Biochemist: The target is an Hpt domain-containing protein from a Planctomycetales bacterium: MSPPATPIDLDNALNRLGSRVKLLRDMMDMFLEDNQPMLAEIEQAYRNRDAEAMSRTAHSLKSLVGVFDATECMAAALAVEQYGNECDFEAAENGIKVLKAKIALLVEVIETEREKFAVD

The starting binder is a nanobody, numbered sequentially along its chain: QVQLVESGGGLVQAGGSLRLSCAASGFSVSTDNMYWYRQAPGKEREWVAAIFAWSGRTEYADSVKGRFTISRDNAKNTVYLQMNSLKPEDTAVYYCYVLINGDYWGQGTQVTVSA

Structural biologist: All structures and binding effects here are predictions, not measurements.

Biochemist: The first candidate is p.Asn33Gln+p.Trp54Arg+p.Glu59Thr. The binder's Asn33, in CDR1, hydrogen-bonds to target Ser63's backbone. In CDR2, Trp54 rests against target Met30 and Leu64, and Glu59 against target Leu23. Do the edits compromise predicted recognition?

Structural biologist: No, predicted recognition improves greatly, making this the baseline. The pose shifts: Gln33 only grazes the target, Arg54 forms a salt bridge with target Glu41, and Thr59 hydrogen-bonds to target Asp26. Binder Arg57 trades target Asp26 for Glu33, and framework Glu46 pairs with target Arg20. Charge matching may help, but no single edit can take the credit.

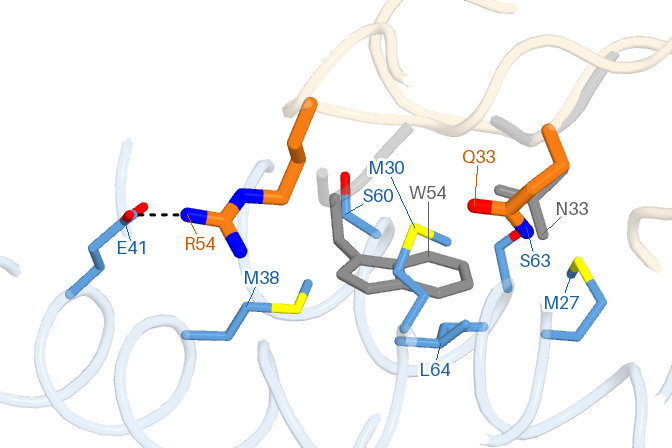
Edits p.Trp54Arg+p.Asn33Gln near target Met30, Glu41 and Ser63, with the old binder laid onto the new pose, old side chains gray, new ones orange and target residues blue. Here and below, any dashes link polar atoms that lie close in one sampled model; only those that persist from model to model count as bonds in the text.

Biochemist: In CDR3, Leu99 leans on target Arg16. True or false: p.Leu99Glu would cost predicted binding.

Structural biologist: False; predicted binding is about the same, and the baseline stays. Glu99 finds no lasting contact despite the nearby positive charge, suggesting leucine contributes little.

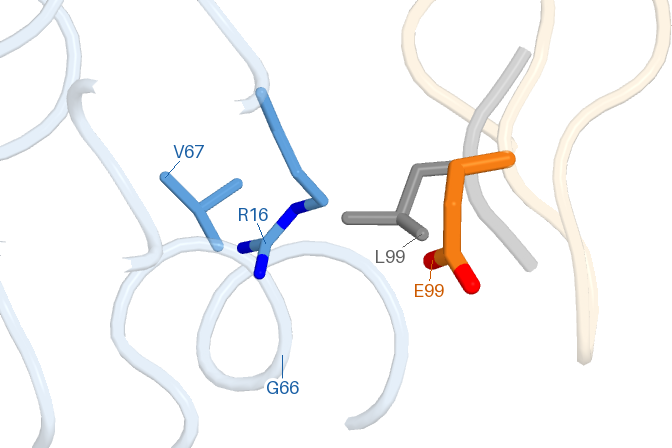
Edit p.Leu99Glu beside target Arg16, Gly66 and Val67.

Biochemist: CDR1's Ser30 grazes target Ser60, Tyr35 skims target Leu17, Leu23, Met27 and Val67, and CDR3's Asp103 pairs with target Arg16. Does p.Ser30Asn+p.Tyr35Arg+p.Asp103Thr make a better predicted binder?

Structural biologist: No, a far worse one, with no reliable predicted pose. Putting charge against a hydrophobic patch or removing the salt bridge could each be responsible.

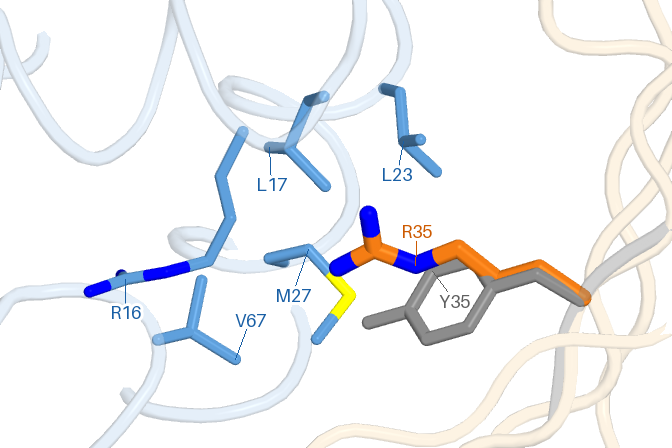
Edit p.Tyr35Arg, laid onto the baseline pose, near target Leu17, Leu23 and Met27.

Biochemist: Back to Leu99, against target Arg16. Does p.Leu99Trp weaken predicted binding?

Structural biologist: No, it strengthens predicted binding and joins the baseline. Trp99 covers target Arg16, Gly66 and Met74. Its broad ring probably reaches surface that leucine and glutamate leave unused.

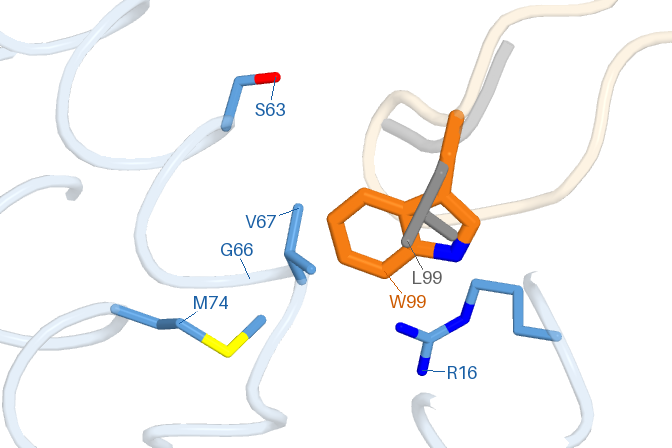
Edit p.Leu99Trp with target Arg16, Gly66 and Met74.

Biochemist: CDR2's Phe52 lies against target Asp26, Met27 and Met30. How does p.Phe52Tyr alter the interaction?

Structural biologist: The predicted interaction is diminished. Tyr52 keeps both methionines but loses Asp26. Its hydroxyl may be awkward to bury on this largely nonpolar surface.

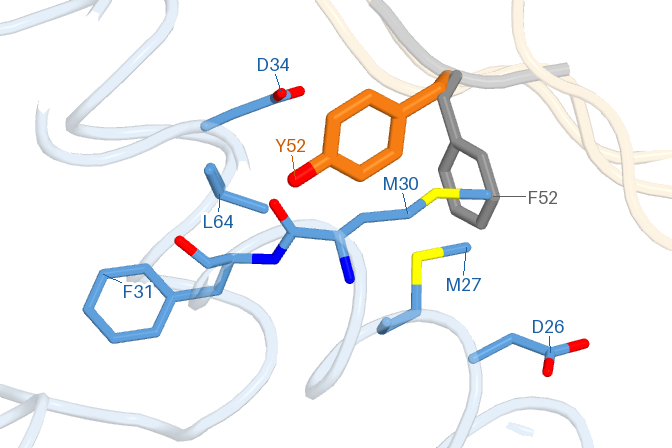
Edit p.Phe52Tyr near target Asp26, Met27 and Met30.

Biochemist: In the baseline, Thr59 hydrogen-bonds to target Lys22 and Asp26. Does p.Thr59Asn compromise recognition?

Structural biologist: Yes, predicted recognition suffers badly. Asn59 still bonds to Asp26 and touches target Leu23, but the Lys22 bond goes, and binder Tyr35 and Phe52 lose some packing. Threonine's compact hydroxyl, both donor and acceptor, seems better placed to serve the two partners.

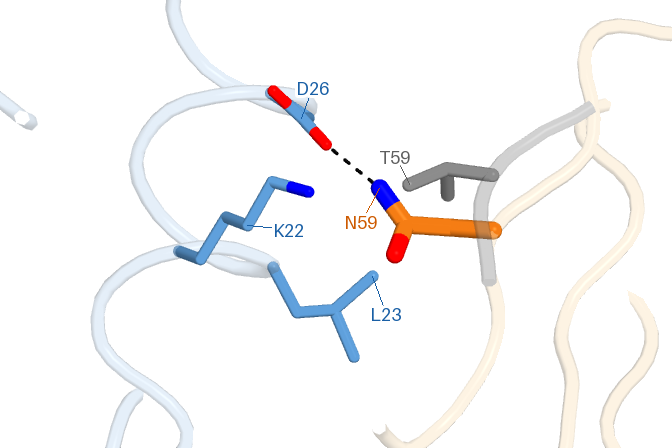
Edit p.Thr59Asn with target Lys22, Leu23 and Asp26.

Biochemist: In CDR1, Thr31 touches target Arg56 and bonds through its backbone to target Ser60, while Asp32 hydrogen-bonds to target His59 and Ser63. CDR2's Ser55 brushes target Met30. True or false: p.Thr31His+p.Asp32Arg+p.Ser55Lys would cost binding.

Structural biologist: True, predicted binding falls sharply, and no dependable pose emerges. Larger, more basic residues near target Arg56 and His59 may crowd or repel, though the edits cannot be separated.

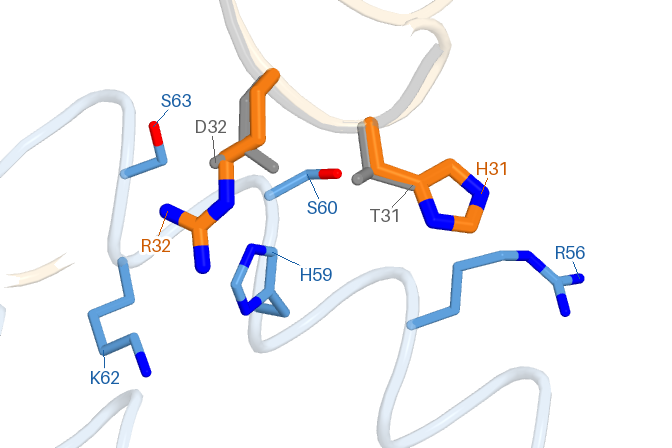
Edits p.Thr31His+p.Asp32Arg, laid onto the baseline pose, near target Arg56, His59 and Ser63.

Biochemist: CDR2's Arg57 forms salt bridges with target Glu33 and Asp34. Does p.Arg57Tyr make a better binder?

Structural biologist: No, a much worse one is predicted. Tyr57 settles against target Asp26 and Met30, and binder Tyr35 loses target Leu23. A neutral ring apparently cannot replace charge pairing on this acidic stretch.

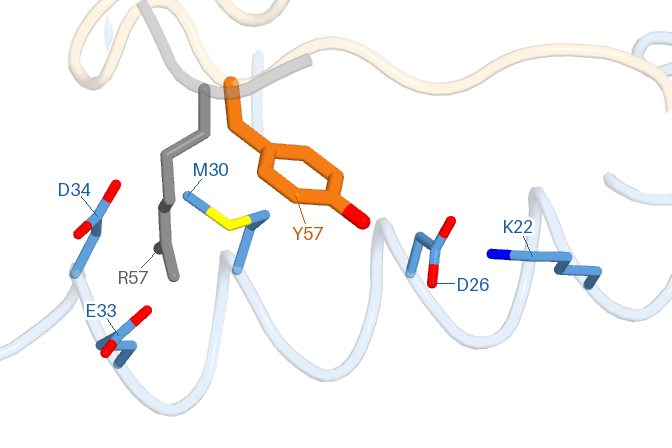
Edit p.Arg57Tyr near target Met30, Glu33 and Asp34.

Biochemist: Take Asp32 alone, bonded to target His59 and Ser63. Does p.Asp32Val make a weaker binder?

Structural biologist: Yes, far weaker in the prediction. Val32 merely rests on Ser63, as its side chain cannot hydrogen-bond, and binder Lys65 ends up near the like-charged target Lys22. The lost polar bonding probably outweighs the packing its neighbors gain.

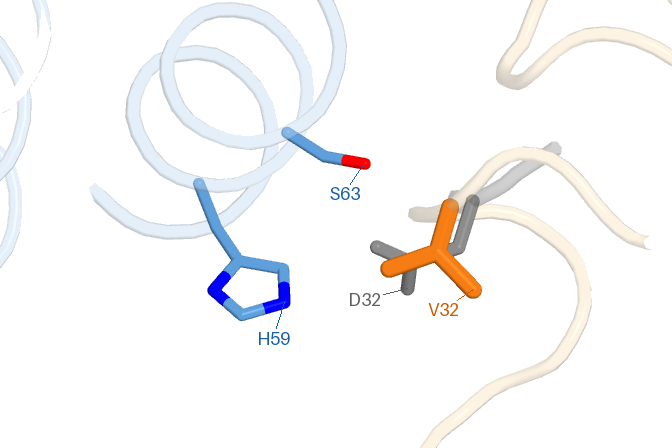
Edit p.Asp32Val with target His59 and Ser63.

Biochemist: Thr59 bonds to target Lys22 and Asp26, while CDR3's Tyr97 and Ile100 just brush target Arg16 and His59, respectively. How does p.Thr59Tyr+p.Tyr97Arg+p.Ile100Val alter the interaction?

Structural biologist: The predicted interaction is greatly diminished, with no trustworthy pose. Tyrosine may be too large for threonine's place, and Arg97 could repel target Arg16, but neither effect is isolated.

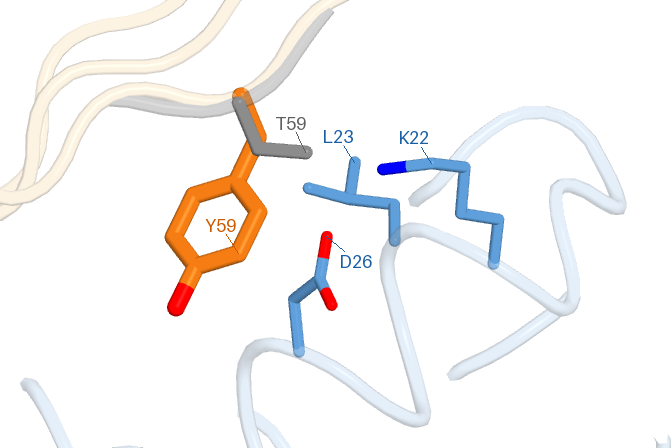
Edit p.Thr59Tyr, laid onto the baseline pose, near target Lys22, Leu23 and Asp26.

Biochemist: Within CDR2, Ser55 skims target Met30, Arg57 pairs with target Glu33 and Asp34, and Thr59 bonds to target Lys22 and Asp26. Does p.Ser55Thr+p.Arg57Phe+p.Thr59Asn compromise recognition?

Structural biologist: Yes, predicted recognition is severely compromised, and the pose is uncertain. That fits the separate losses seen with Asn59 and with a neutral ring at 57.

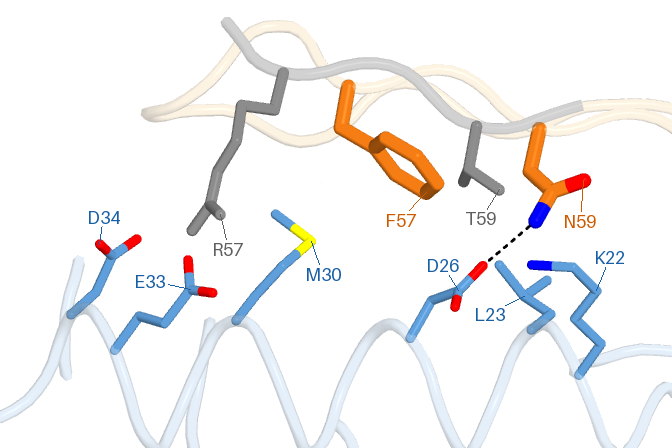
Edits p.Thr59Asn+p.Arg57Phe near target Lys22, Asp26, Glu33 and Asp34.

Biochemist: Gln33 now touches target Met27 and bonds to target Ser63. Arg54 pairs with target Asp34 and Glu41 and lies on target Met38, while Ile100 grazes target His59. True or false: p.Gln33Gly+p.Arg54Gly+p.Ile100Leu would cost binding.

Structural biologist: True, predicted binding drops. The glycines hardly reach the target, Leu100 holds no contact, and binder Thr31 loses its bond to target Ser60. Removing two interacting side chains is a plausible cause.

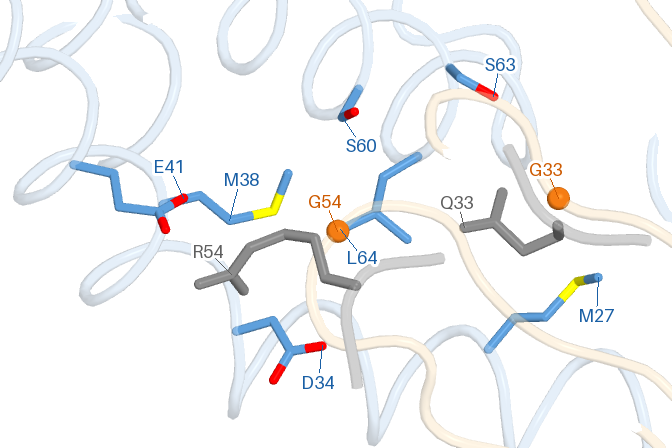
Edits p.Arg54Gly+p.Gln33Gly near target Asp34, Glu41 and Ser63.

Biochemist: Consider Gln33 alone, between target Met27 and Ser63. Does p.Gln33Met make a better binder?

Structural biologist: No, a worse one is predicted. Met33 keeps the Met27 contact but lacks the Ser63 bond, so glutamine's polar tip seems to matter.

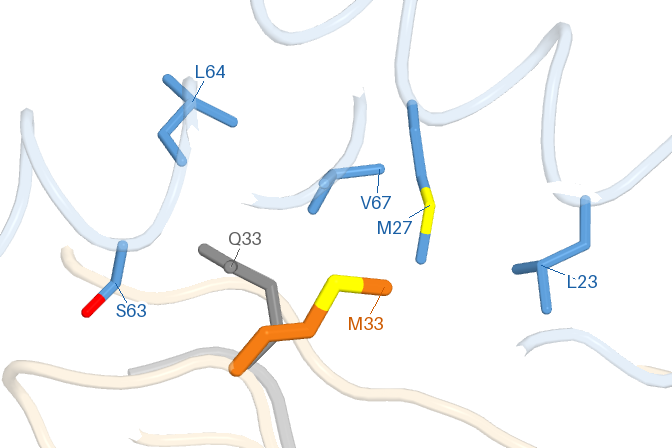
Edit p.Gln33Met near target Met27, Ser63 and Leu64.

Biochemist: CDR2's Ala50 brushes target Leu23, Phe52 covers target Asp26, Met27 and Met30, and Arg54 engages target Asp34, Met38 and Glu41. Does p.Ala50Pro+p.Phe52Gly+p.Arg54Asn make a weaker binder?

Structural biologist: Yes, predicted binding is far weaker, without a convincing pose. The ring and the charge both vanish, and proline could distort the backbone; their shares are unknown.

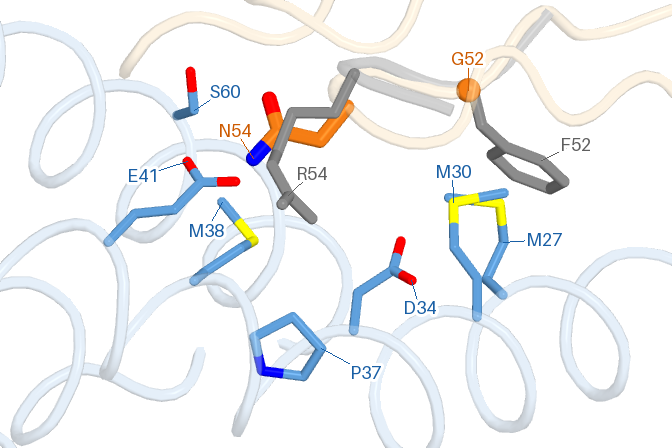
Edits p.Arg54Asn+p.Phe52Gly near target Met27, Met30, Asp34 and Glu41.

Biochemist: Arg54 has those salt bridges to target Asp34 and Glu41, plus its contact with target Met38. How does p.Arg54Trp, restoring the starting residue, alter the interaction?

Structural biologist: The predicted interaction is greatly enhanced, and this becomes the baseline. Trp54 spreads over target Asp34, Pro37, Met38 and Glu41, a different patch from its original one, and hydrogen-bonds to Glu41. Binder Gln33 gains a bond to target Ser63's backbone but leaves Met27, and Trp99 leaves target Gly66. Broad packing with a ring NH donor apparently outweighs the salt bridges, so the first candidate may have improved despite its arginine.

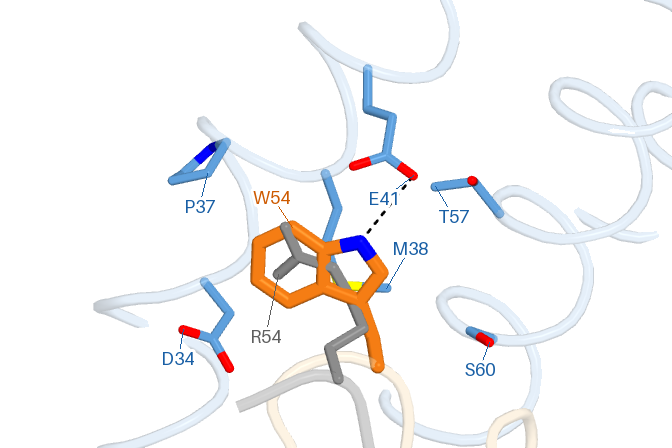
Edit p.Arg54Trp with target Asp34, Pro37, Met38 and Glu41.

Biochemist: Asp32 rests on target His59 and bonds to both it and target Ser63. Does p.Asp32Asn compromise recognition?

Structural biologist: No, predicted recognition is essentially unaffected, and the baseline keeps aspartate. Asn32 retains the His59 bond, although the Ser63 bond goes, as does binder Thr31's bond to target Ser60. Set beside valine, this suggests that bonding to His59 matters more than charge.

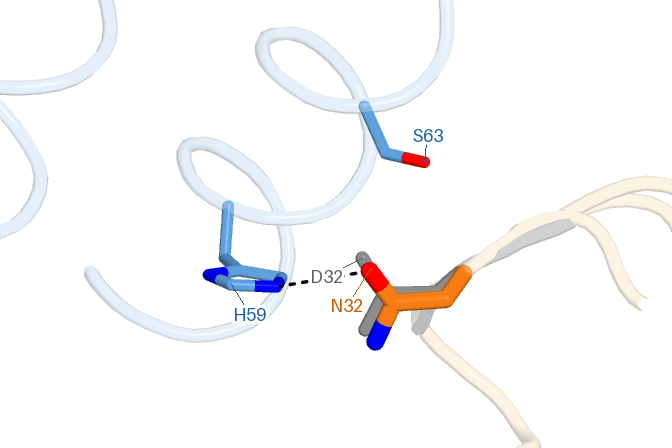
Edit p.Asp32Asn with target His59 and Ser63.

Biochemist: Phe52 sits on target Met27 and Met30, Thr59 bonds to target Lys22 and Asp26, and Tyr97 grazes target Arg16. True or false: p.Phe52Tyr+p.Thr59Asn+p.Tyr97Asp would cost binding.

Structural biologist: True, predicted binding declines. Tyr52 keeps the methionines, Asn59 again misses Lys22, and Asp97 finds no stable partner. Framework Glu46 and Trp47 also lose target Arg20. The first two edits were each unfavorable alone, so Asp97's own effect is unclear.

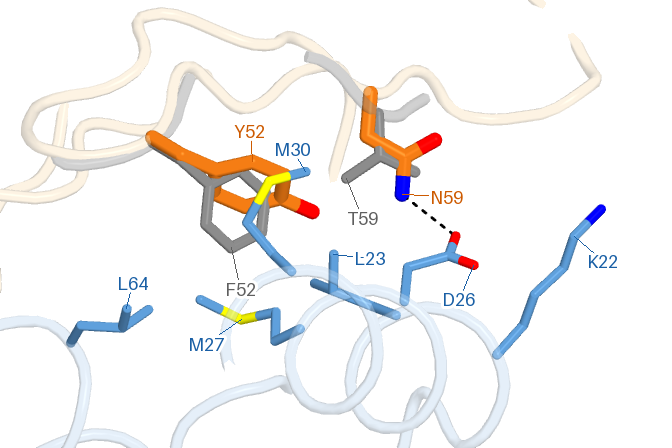
Edits p.Phe52Tyr+p.Thr59Asn near target Lys22, Asp26, Met27 and Met30.

Biochemist: Ser55 now sits just within reach of target Asp34. Does p.Ser55Trp make a better binder?

Structural biologist: No, a worse one is predicted. Trp55 also only grazes Asp34, and the contacts do not explain the decline.

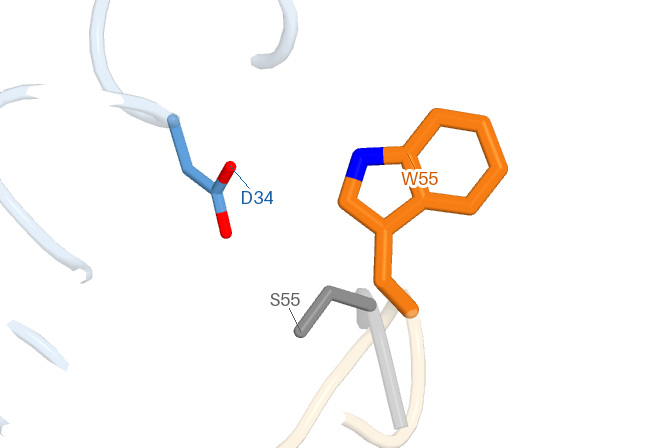
Edit p.Ser55Trp beside target Asp34.

Biochemist: Which design comes out best overall?

Structural biologist: The baseline carrying p.Asn33Gln+p.Glu59Thr+p.Leu99Trp, with Trp54 restored. It has a confidently modelled interface and far better predicted binding than the start: QVQLVESGGGLVQAGGSLRLSCAASGFSVSTDQMYWYRQAPGKEREWVAAIFAWSGRTTYADSVKGRFTISRDNAKNTVYLQMNSLKPEDTAVYYCYVWINGDYWGQGTQVTVSA

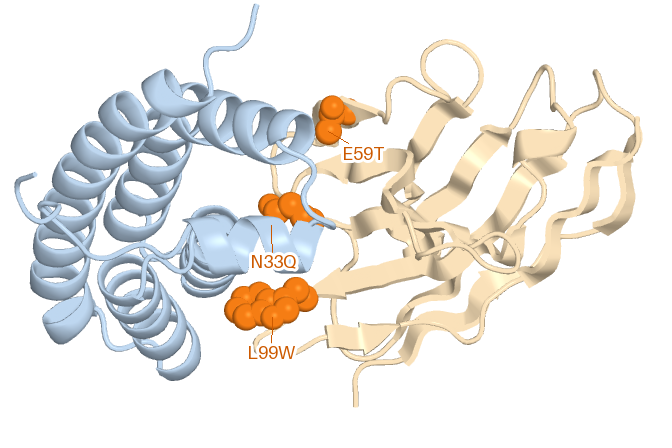
The whole final complex, target pale blue and binder pale orange, with side chains that differ from the start as orange spheres.

Biochemist: So what does this target want from a binder?

Structural biologist: The predictions favor aromatic packing combined with well-placed polar groups. That means tryptophan at binder position 54, over target Pro37 and Met38 and bonded to Glu41; tryptophan at 99, on target Arg16 and Met74; and phenylalanine at 52, on target Met27 and Met30. They also favor arginine at 57 for target Glu33 and Asp34, threonine at 59 for target Lys22 and Asp26, aspartate or asparagine at 32 for target His59, and glutamine at 33 for target Ser63. Binder Thr31, Tyr35, Glu46 and Trp47 contribute contacts too, though none is tested alone.

They disfavor nonpolar replacements at 32 and 33, an added hydroxyl at 52, a neutral ring at 57, asparagine at 59 and tryptophan at 55. An opposite charge nearby is no guarantee of benefit: at both 54 and 99, the predictions prefer tryptophan.